Nanobody variants against an ESX-1 secretion-associated protein

The target was an ESX-1 secretion-associated protein: MGTFDSLMRRADGLLDRACSTGFIGYAQSALTSAQRAFTTASDTYETVESQRLMSDARDLLTRMHRGADVTRWGLVR

The starting nanobody, numbered sequentially along its chain: QLQLVESGGGLVQAGGSMRLSCAASRNIAGLTMGWHRQAPGKQRELVAKIWETFTYYADSVKGRFTISRDNTKNTVYLQMNSLKVEDTAVYYCAAVIASTYEQYWGQGTQVTVSS

Predicted structure:
Amino acid sequence: MGTFDSLMRRADGLLDRACSTGFIGYAQSALTSAQRAFTTASDTYETVESQRLMSDARDLLTRMHRGADVTRWGLVR
Amino acid sequence: QLQLVESGGGLVQAGGSMRLSCAASRNIAGLTMGWHRQAPGKQRELVAKIWETFTYYADSVKGRFTISRDNTKNTVYLQMNSLKVEDTAVYYCAAVIASTYEQYWGQGTQVTVSS
């Protein structure tokens, strides 16, 4: 498992945990992990995939700060 | 399609500063924009990239170079301070379009740092 892949997997799992628990710290950690993946991205595919996860984490953080629905489906839809 | 045009390159003394500009032919909001460079005899390398407010810098330029963008002008900048002879290269602007996974390149601008 490469560094990019493990950072992406970590970010994805932290987003799920943020949604299931409502704990904003998990969403913050997901953004950090996705951003680190973005810095290690070596090609266009990895750049796009990490960009999408950063966007998801940021959108979740925004919803949590506003007290809105934090279900994972709202992020990926 | 997307066209990218770099400007601002030239000759500068070591320790000096220079700002590169990259004008895009269309809206760059939402794109990952970046600067790469290719020194003589070397492979092209990523120098910096930006998506929204998130930035990345190669270790060799951290603290000296700053990437920024102005979406109202569809322009990306690279501010280069404390220039070293090792920074001499052709600098290329690049853009990544997430919906198509396409990457576009400018034709490059020469930066030459003299001692």

Every structure and outcome here came from prediction, and none was measured.

The first trial, G30T+K49F+Y101H, scored far below the starting nanobody, which remained the working design. In CDR1, the backbone of Gly30 had hydrogen-bonded to target Gln51. In CDR2, Lys49 had rested against target Phe38 and bonded to its backbone. In CDR3, Tyr101 had lain against target Tyr45 and Val48, with hydrogen bonds to Glu49 and Arg52. The variant could not be placed reliably on the target, and with every loop altered, no substitution could be singled out.

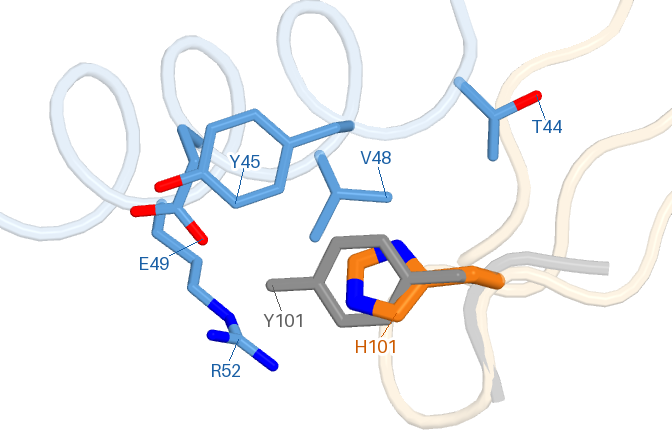
Y101H laid onto the working design's pose, with the old side chain gray, the new one orange, and target Thr44, Tyr45, Val48, Glu49 and Arg52 blue. Each close-up shows one of several predicted models, with close polar atoms joined by dashes; a bond that most other predictions lack is treated as absent in the text.

K49L+V96T, the second trial, also scored far below the working design. Leucine lacked the amine through which binder Lys49 had reached the backbone of target Phe38, and threonine put a hydroxyl where Val96 of CDR3 had offered a nonpolar surface to target Thr47. Either change could have mattered, but the modelled complex was too uncertain to show how.

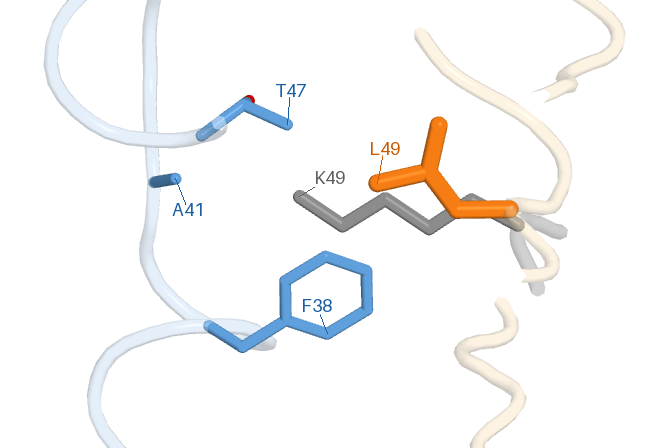
K49L beside target Phe38, Ala41 and Thr47.

In the third trial, E52Y scored below the working design. Glu52 of CDR2 had formed a salt bridge with target Arg58, which a neutral tyrosine could not reproduce. No dependable pose emerged, so the lost charge and the added bulk were only plausible causes.

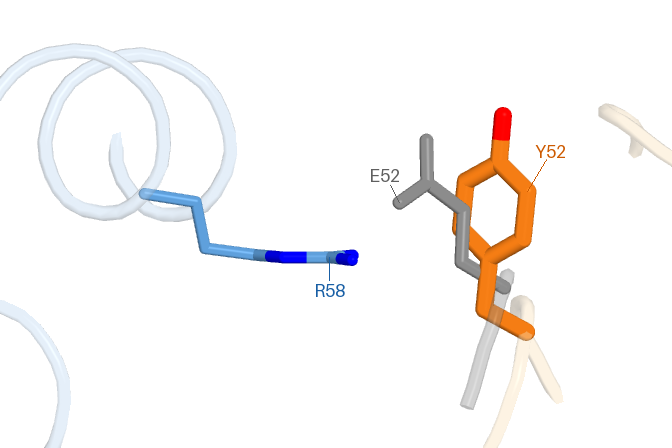
E52Y and target Arg58.

The fourth trial combined E52Y+Y101H and scored far below the working design. Its contacts were unresolved, but the fall was greater than with E52Y alone, suggesting that histidine carried a cost of its own. Its smaller, polar ring may have covered target Tyr45 and Val48 poorly.

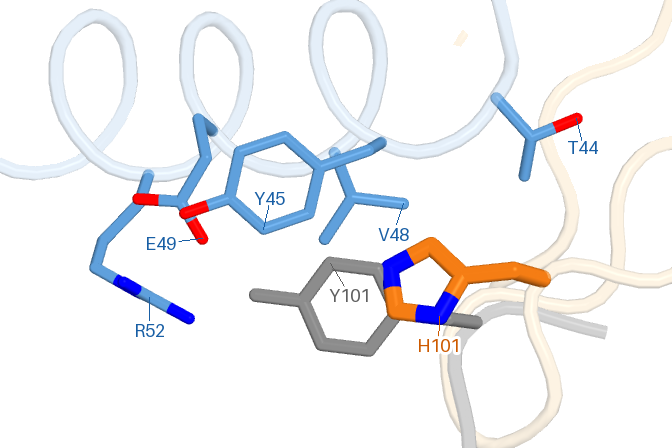
Y101H near target Tyr45, Val48, Glu49 and Arg52.

F54H, in the fifth trial, scored about level with the working design and was not adopted. Phe54 of CDR2 had nestled against target Leu31, Gln35 and Met54. Histidine gave up Leu31 but stayed against the others and added a hydrogen bond to Gln35, which may have offset the lost hydrophobic contact.

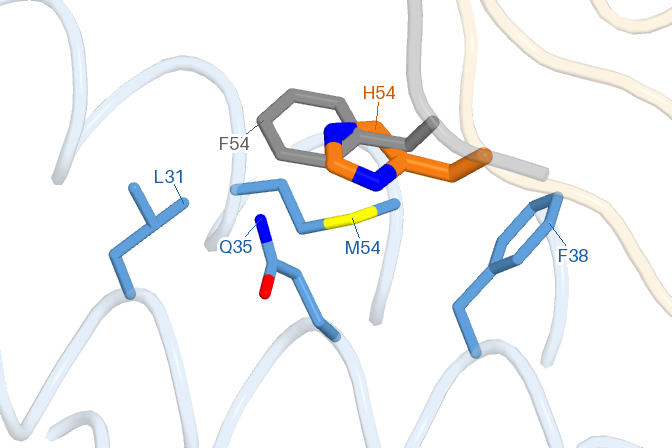
F54H among target Leu31, Gln35, Phe38 and Met54.

With Y101W+E102T, the sixth trial scored below the working design. Tryptophan brought a larger ring without the hydroxyl of binder Tyr101, which had been a hydrogen-bonding partner for target Glu49 and Arg52. Binder Glu102 had only grazed target Thr44, although replacing it also removed a charge. The new arrangement was uncertain, and the effects could not be separated.

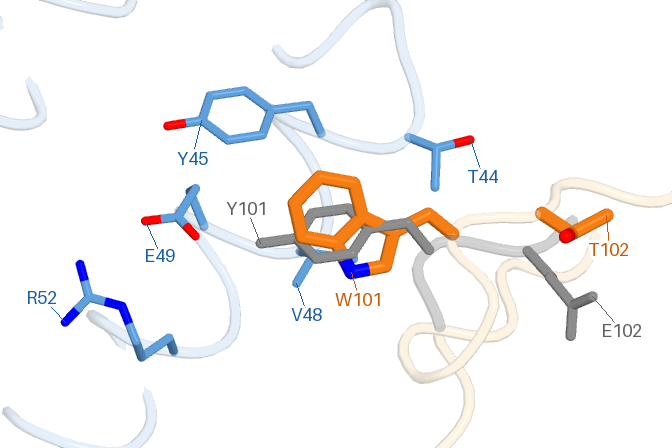
Y101W+E102T with target Thr44, Tyr45, Val48, Glu49 and Arg52.

The seventh trial, F54L+Y56F+V96G, scored far below the working design. The nanobody lost the ring that met target Leu31, Gln35 and Met54, the hydroxyl of the CDR2 tyrosine beside target Thr39, and the side chain that touched target Thr47. Glycine may also have loosened CDR3, though no trustworthy complex was available to support this.

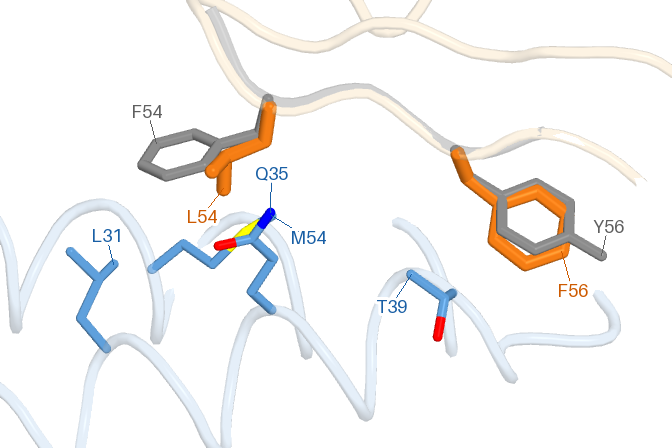
F54L+Y56F overlaid on the working design's pose, with target Leu31, Gln35, Thr39 and Met54.

T32N+K49L left the eighth trial far below the working design. Thr32 of CDR1 had fitted against target Phe38 and Thr47 while hydrogen-bonding to Gln51. Asparagine could still offer hydrogen bonds but lacked threonine's methyl group. The pose was unresolved, and although this was another large fall involving K49L, that substitution had not been made alone.

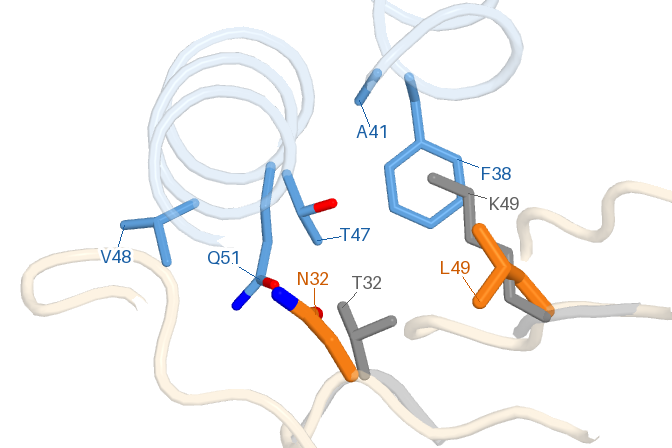
T32N+K49L overlaid on the working design's pose, near target Phe38, Thr47 and Gln51.

In the ninth trial, W51E+F54M+Y101H scored far below the working design. Trp51 of CDR2 had spread across target Phe38, Gln51, Met54 and Ser55, and a charged glutamate probably suited that partly hydrophobic surface badly. The variant also lost the ring of binder Phe54 and carried the already suspect His101. Its contacts could not be assigned.

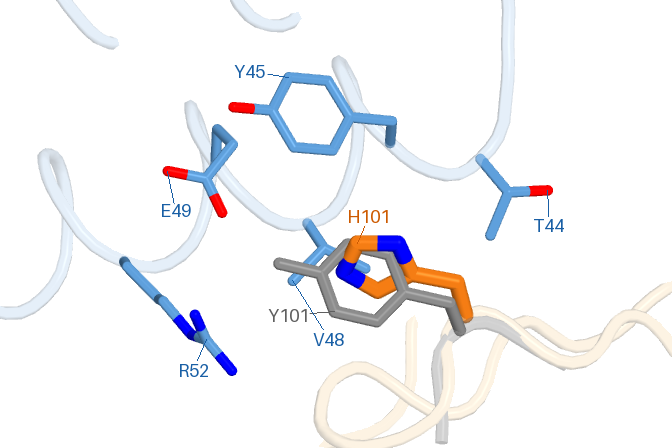
Y101H overlaid on the working design's pose, beside target Tyr45, Val48, Glu49 and Arg52.

The tenth trial, Y56A, scored far above the working design and replaced it. Binder Tyr56 had leaned on target Thr39, whereas the much smaller alanine touched both Thr39 and Phe38. In the new complex, binder Lys49 also hydrogen-bonded to target Thr47 and the backbone of Ala41. A likely reading was that the tyrosine had been too bulky to let this side of CDR2 settle against the target helix.

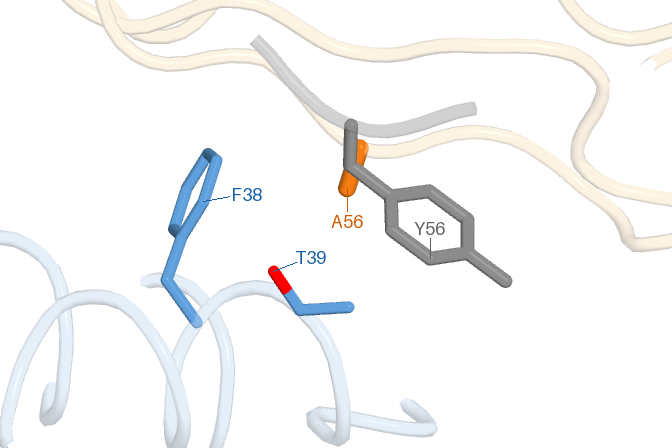
Y56A beside target Phe38 and Thr39.

F54L, the eleventh trial, scored below the new working design. Binder Phe54 had by now reached target Arg58 as well as Leu31, Gln35 and Met54. Leucine lost Leu31 and Arg58 and picked up target Phe38, which binder Ala56 ceased to touch. Together with the earlier tolerance of histidine, this suggested that a flat ring fitted the site better than a branched chain.

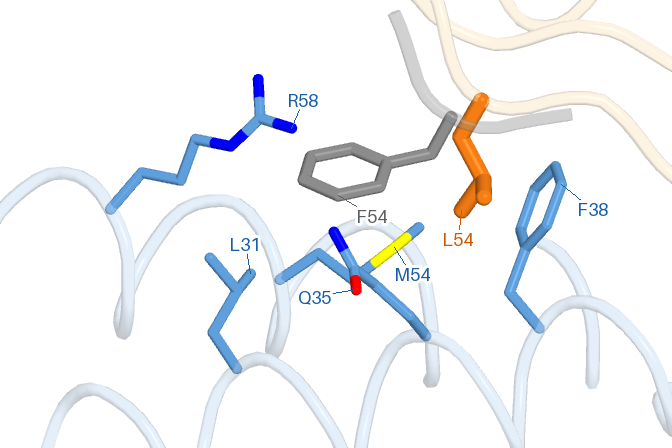
F54L among target Leu31, Gln35, Phe38, Met54 and Arg58.

The twelfth trial introduced K49S+W51Y+A56Y and scored far below the working design. Serine was presumably too short to reproduce the lysine's hydrogen bonds to target Phe38, Ala41 and Thr47, and tyrosine offered less surface than binder Trp51. The pose was unreliable, however, and reversing the favorable Y56A might by itself have explained the fall.

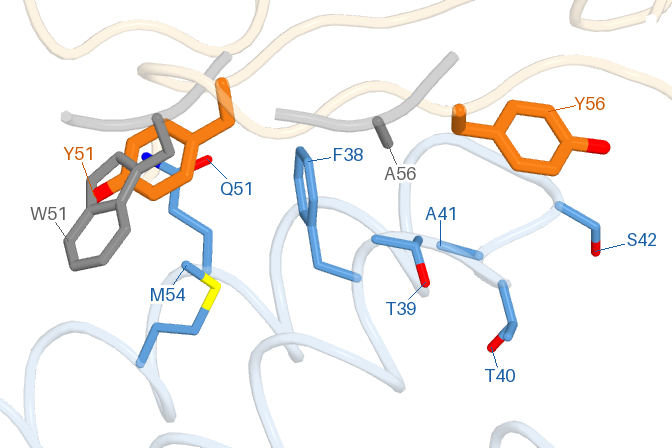
W51Y+A56Y near target Phe38, Thr39, Gln51 and Met54.

In the thirteenth trial, Y101M scored on a par with the working design, which kept its tyrosine. Methionine held on to target Tyr45 and Val48 but made no hydrogen bonds to Glu49 or Arg52. Binder Ala98 exchanged its backbone bond to target Arg52 for contact with Val48, and binder Thr32 slipped off target Phe38 and Thr47. That so much could change at no clear cost suggested that nonpolar cover of Tyr45 and Val48 was the main task of binder position 101.

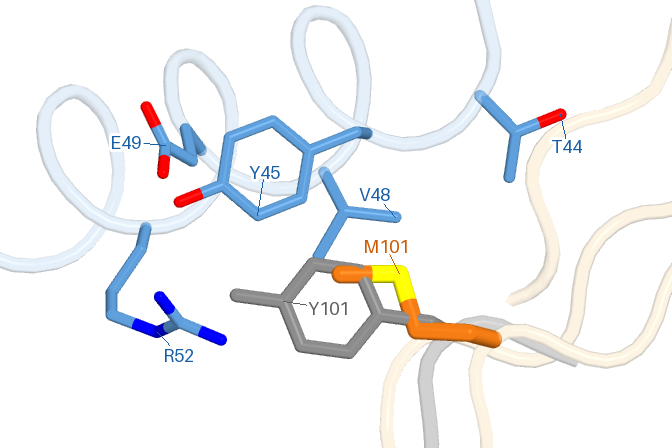
Y101M with target Tyr45, Val48, Glu49 and Arg52.

T32Y+W51Q+Q103Y put the fourteenth trial far below the working design. A large ring replaced the compact binder Thr32, and a polar amide replaced binder Trp51, both next to target Phe38. Gln103 of CDR3, which had hydrogen-bonded to target Thr44, also gave way to a ring. Crowding and lost packing were both possible, but the prediction settled on no clear arrangement.

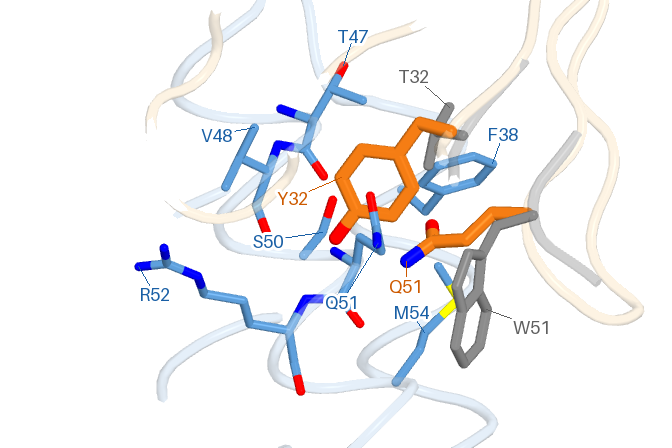
T32Y+W51Q overlaid on the working design's pose, with target Phe38, Thr47, Gln51 and Met54.

The fifteenth trial, A98V, scored below the working design. Ala98 of CDR3 had hydrogen-bonded through its backbone to target Arg52. Valine kept that bond and added packing against the same arginine, so the contacts did not explain the decline.

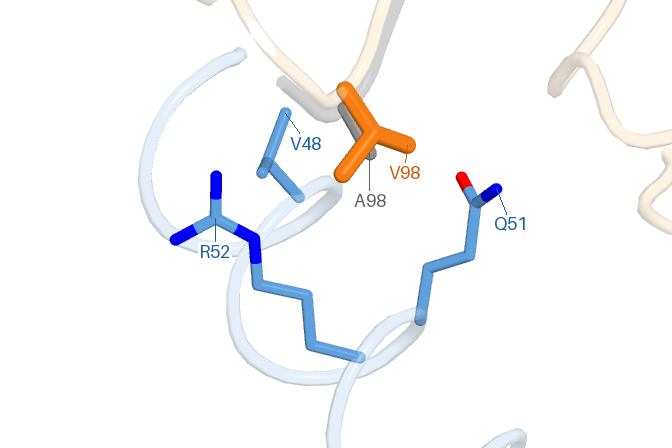
A98V beside target Val48, Gln51 and Arg52.

With Y101F+Q103M, the sixteenth trial also scored below the working design. Phenylalanine lay against target Thr44, Tyr45 and Val48 but lost the tyrosine's links to Glu49 and Arg52, while binder Ala98 gained contact with Val48. Methionine merely brushed target Thr44, to which binder Gln103 had been hydrogen-bonded. Since Y101M had shed the tyrosine's bonds without clear penalty, the missing bond to Thr44 seemed the likelier cause, though it was not isolated.

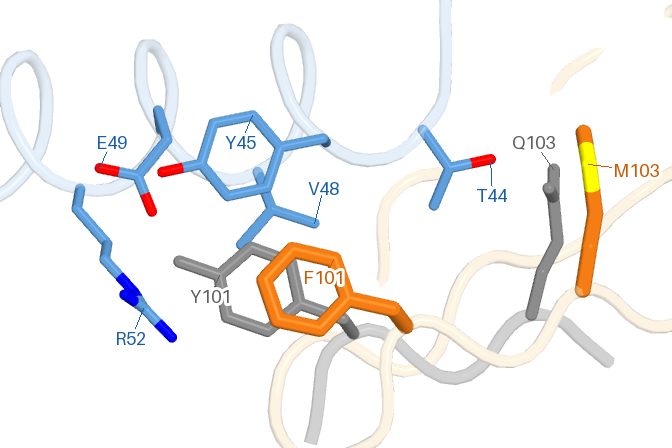
Y101F+Q103M near target Thr44, Tyr45, Val48, Glu49 and Arg52.

G30D+A98L, the seventeenth trial, scored far below the working design. Binder Gly30 had been only marginally in touch with target Gln51, and aspartate found no lasting partner. Leucine kept the backbone bond to target Arg52 and pressed against Gln51, while binder Thr32 shifted its packing from target Thr47 to Gln51. The added bulk or the unpaired charge may have disturbed the fit of CDR1.

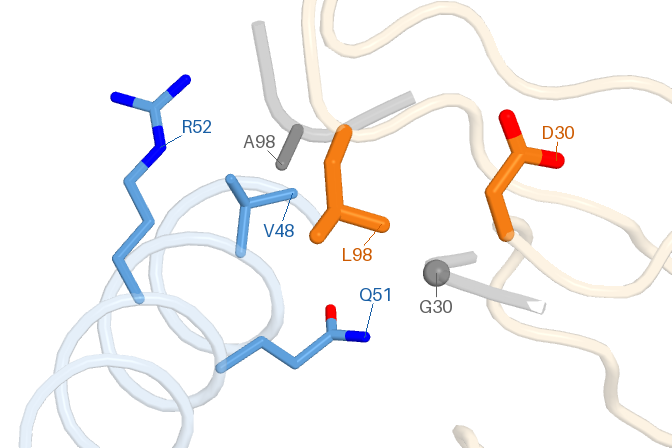
G30D+A98L with target Val48, Gln51 and Arg52.

In the eighteenth trial, W51F+V96I+Q103T scored above the working design, and all three substitutions were carried forward. Phenylalanine retained the tryptophan's contacts with target Phe38, Gln51 and Met54 but not Ser55. Isoleucine met target Thr47, whereas binder Val96 had been lying against Thr44 in the working design. Threonine preserved the hydrogen bond to target Thr44 with a shorter side chain. A snugger CDR3 was one possible explanation, but the gain belonged to the set as a whole.

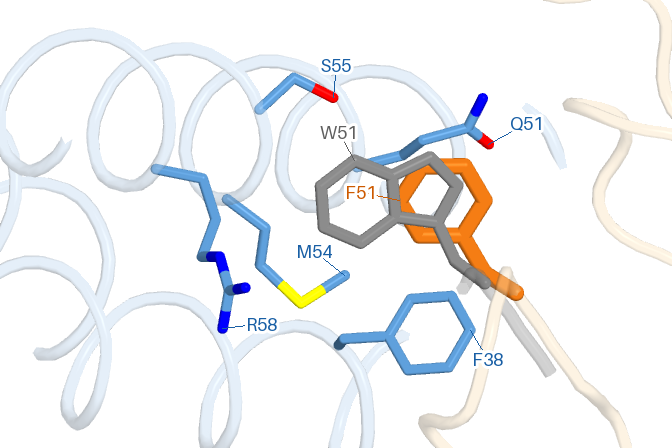
W51F among target Phe38, Gln51, Met54, Ser55 and Arg58.

The nineteenth trial, F51W+E52D, scored above that working design and took its place. The restored tryptophan regained target Ser55. Binder Glu52 had lacked a stable partner in the preceding complex, and the shorter aspartate formed a salt bridge with target Arg58. Broader packing, the recovered charge pair or both could have accounted for the improvement.

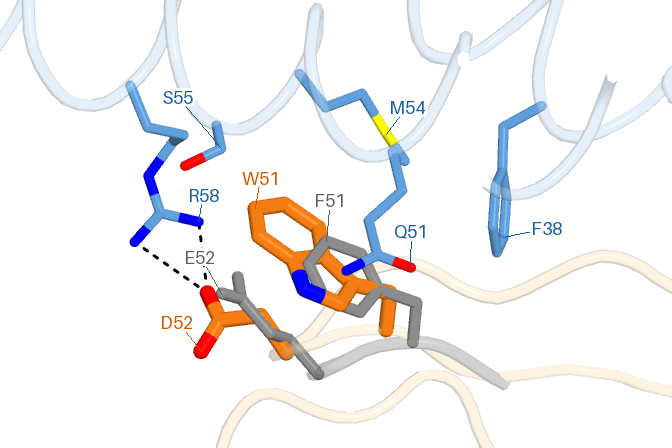
F51W+E52D beside target Phe38, Gln51, Met54, Ser55 and Arg58.

This design was the best overall. It differed from the starting nanobody by E52D+Y56A+V96I+Q103T, scored far above it, and had a confidently predicted interface.

Its sequence was: QLQLVESGGGLVQAGGSMRLSCAASRNIAGLTMGWHRQAPGKQRELVAKIWDTFTAYADSVKGRFTISRDNTKNTVYLQMNSLKVEDTAVYYCAAIIASTYETYWGQGTQVTVSS

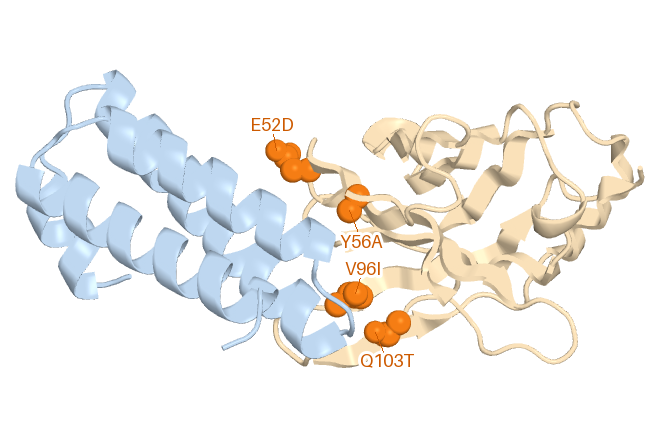
The whole final complex, with the target pale blue, the nanobody pale orange, and side chains that differ from the start as orange spheres.

The predictions favored a binder that fitted closely around target Phe38 on a largely helical surface. The clearest preference was for a small side chain at binder position 56, where alanine met target Phe38 and Thr39. Around it, binder Trp51 supplied a broad aromatic face, Thr32 combined compact packing with a hydrogen bond to target Gln51, and Lys49 extended an amine to the target backbone and Thr47. Binder Thr32 and Lys49 were replaced only in combinations, all of which fared much worse, so their individual importance remained an inference.

Elsewhere on the binder, the predictions favored a flat ring at position 54 against target Gln35 and Met54, and an acid at position 52 within reach of target Arg58. In CDR3 they favored a branched hydrophobic residue at 96, alanine at 98, tyrosine or methionine at 101 over target Tyr45 and Val48, and a hydrogen-bonding side chain at 103 for target Thr44, although the evidence at 96 and 103 came only from combined substitutions. The binder residues to avoid were tyrosine at 52 or 56, leucine at 54 and valine at 98, and probably also histidine at 101, larger residues at 30 or 98, and nonaromatic polar side chains at 51.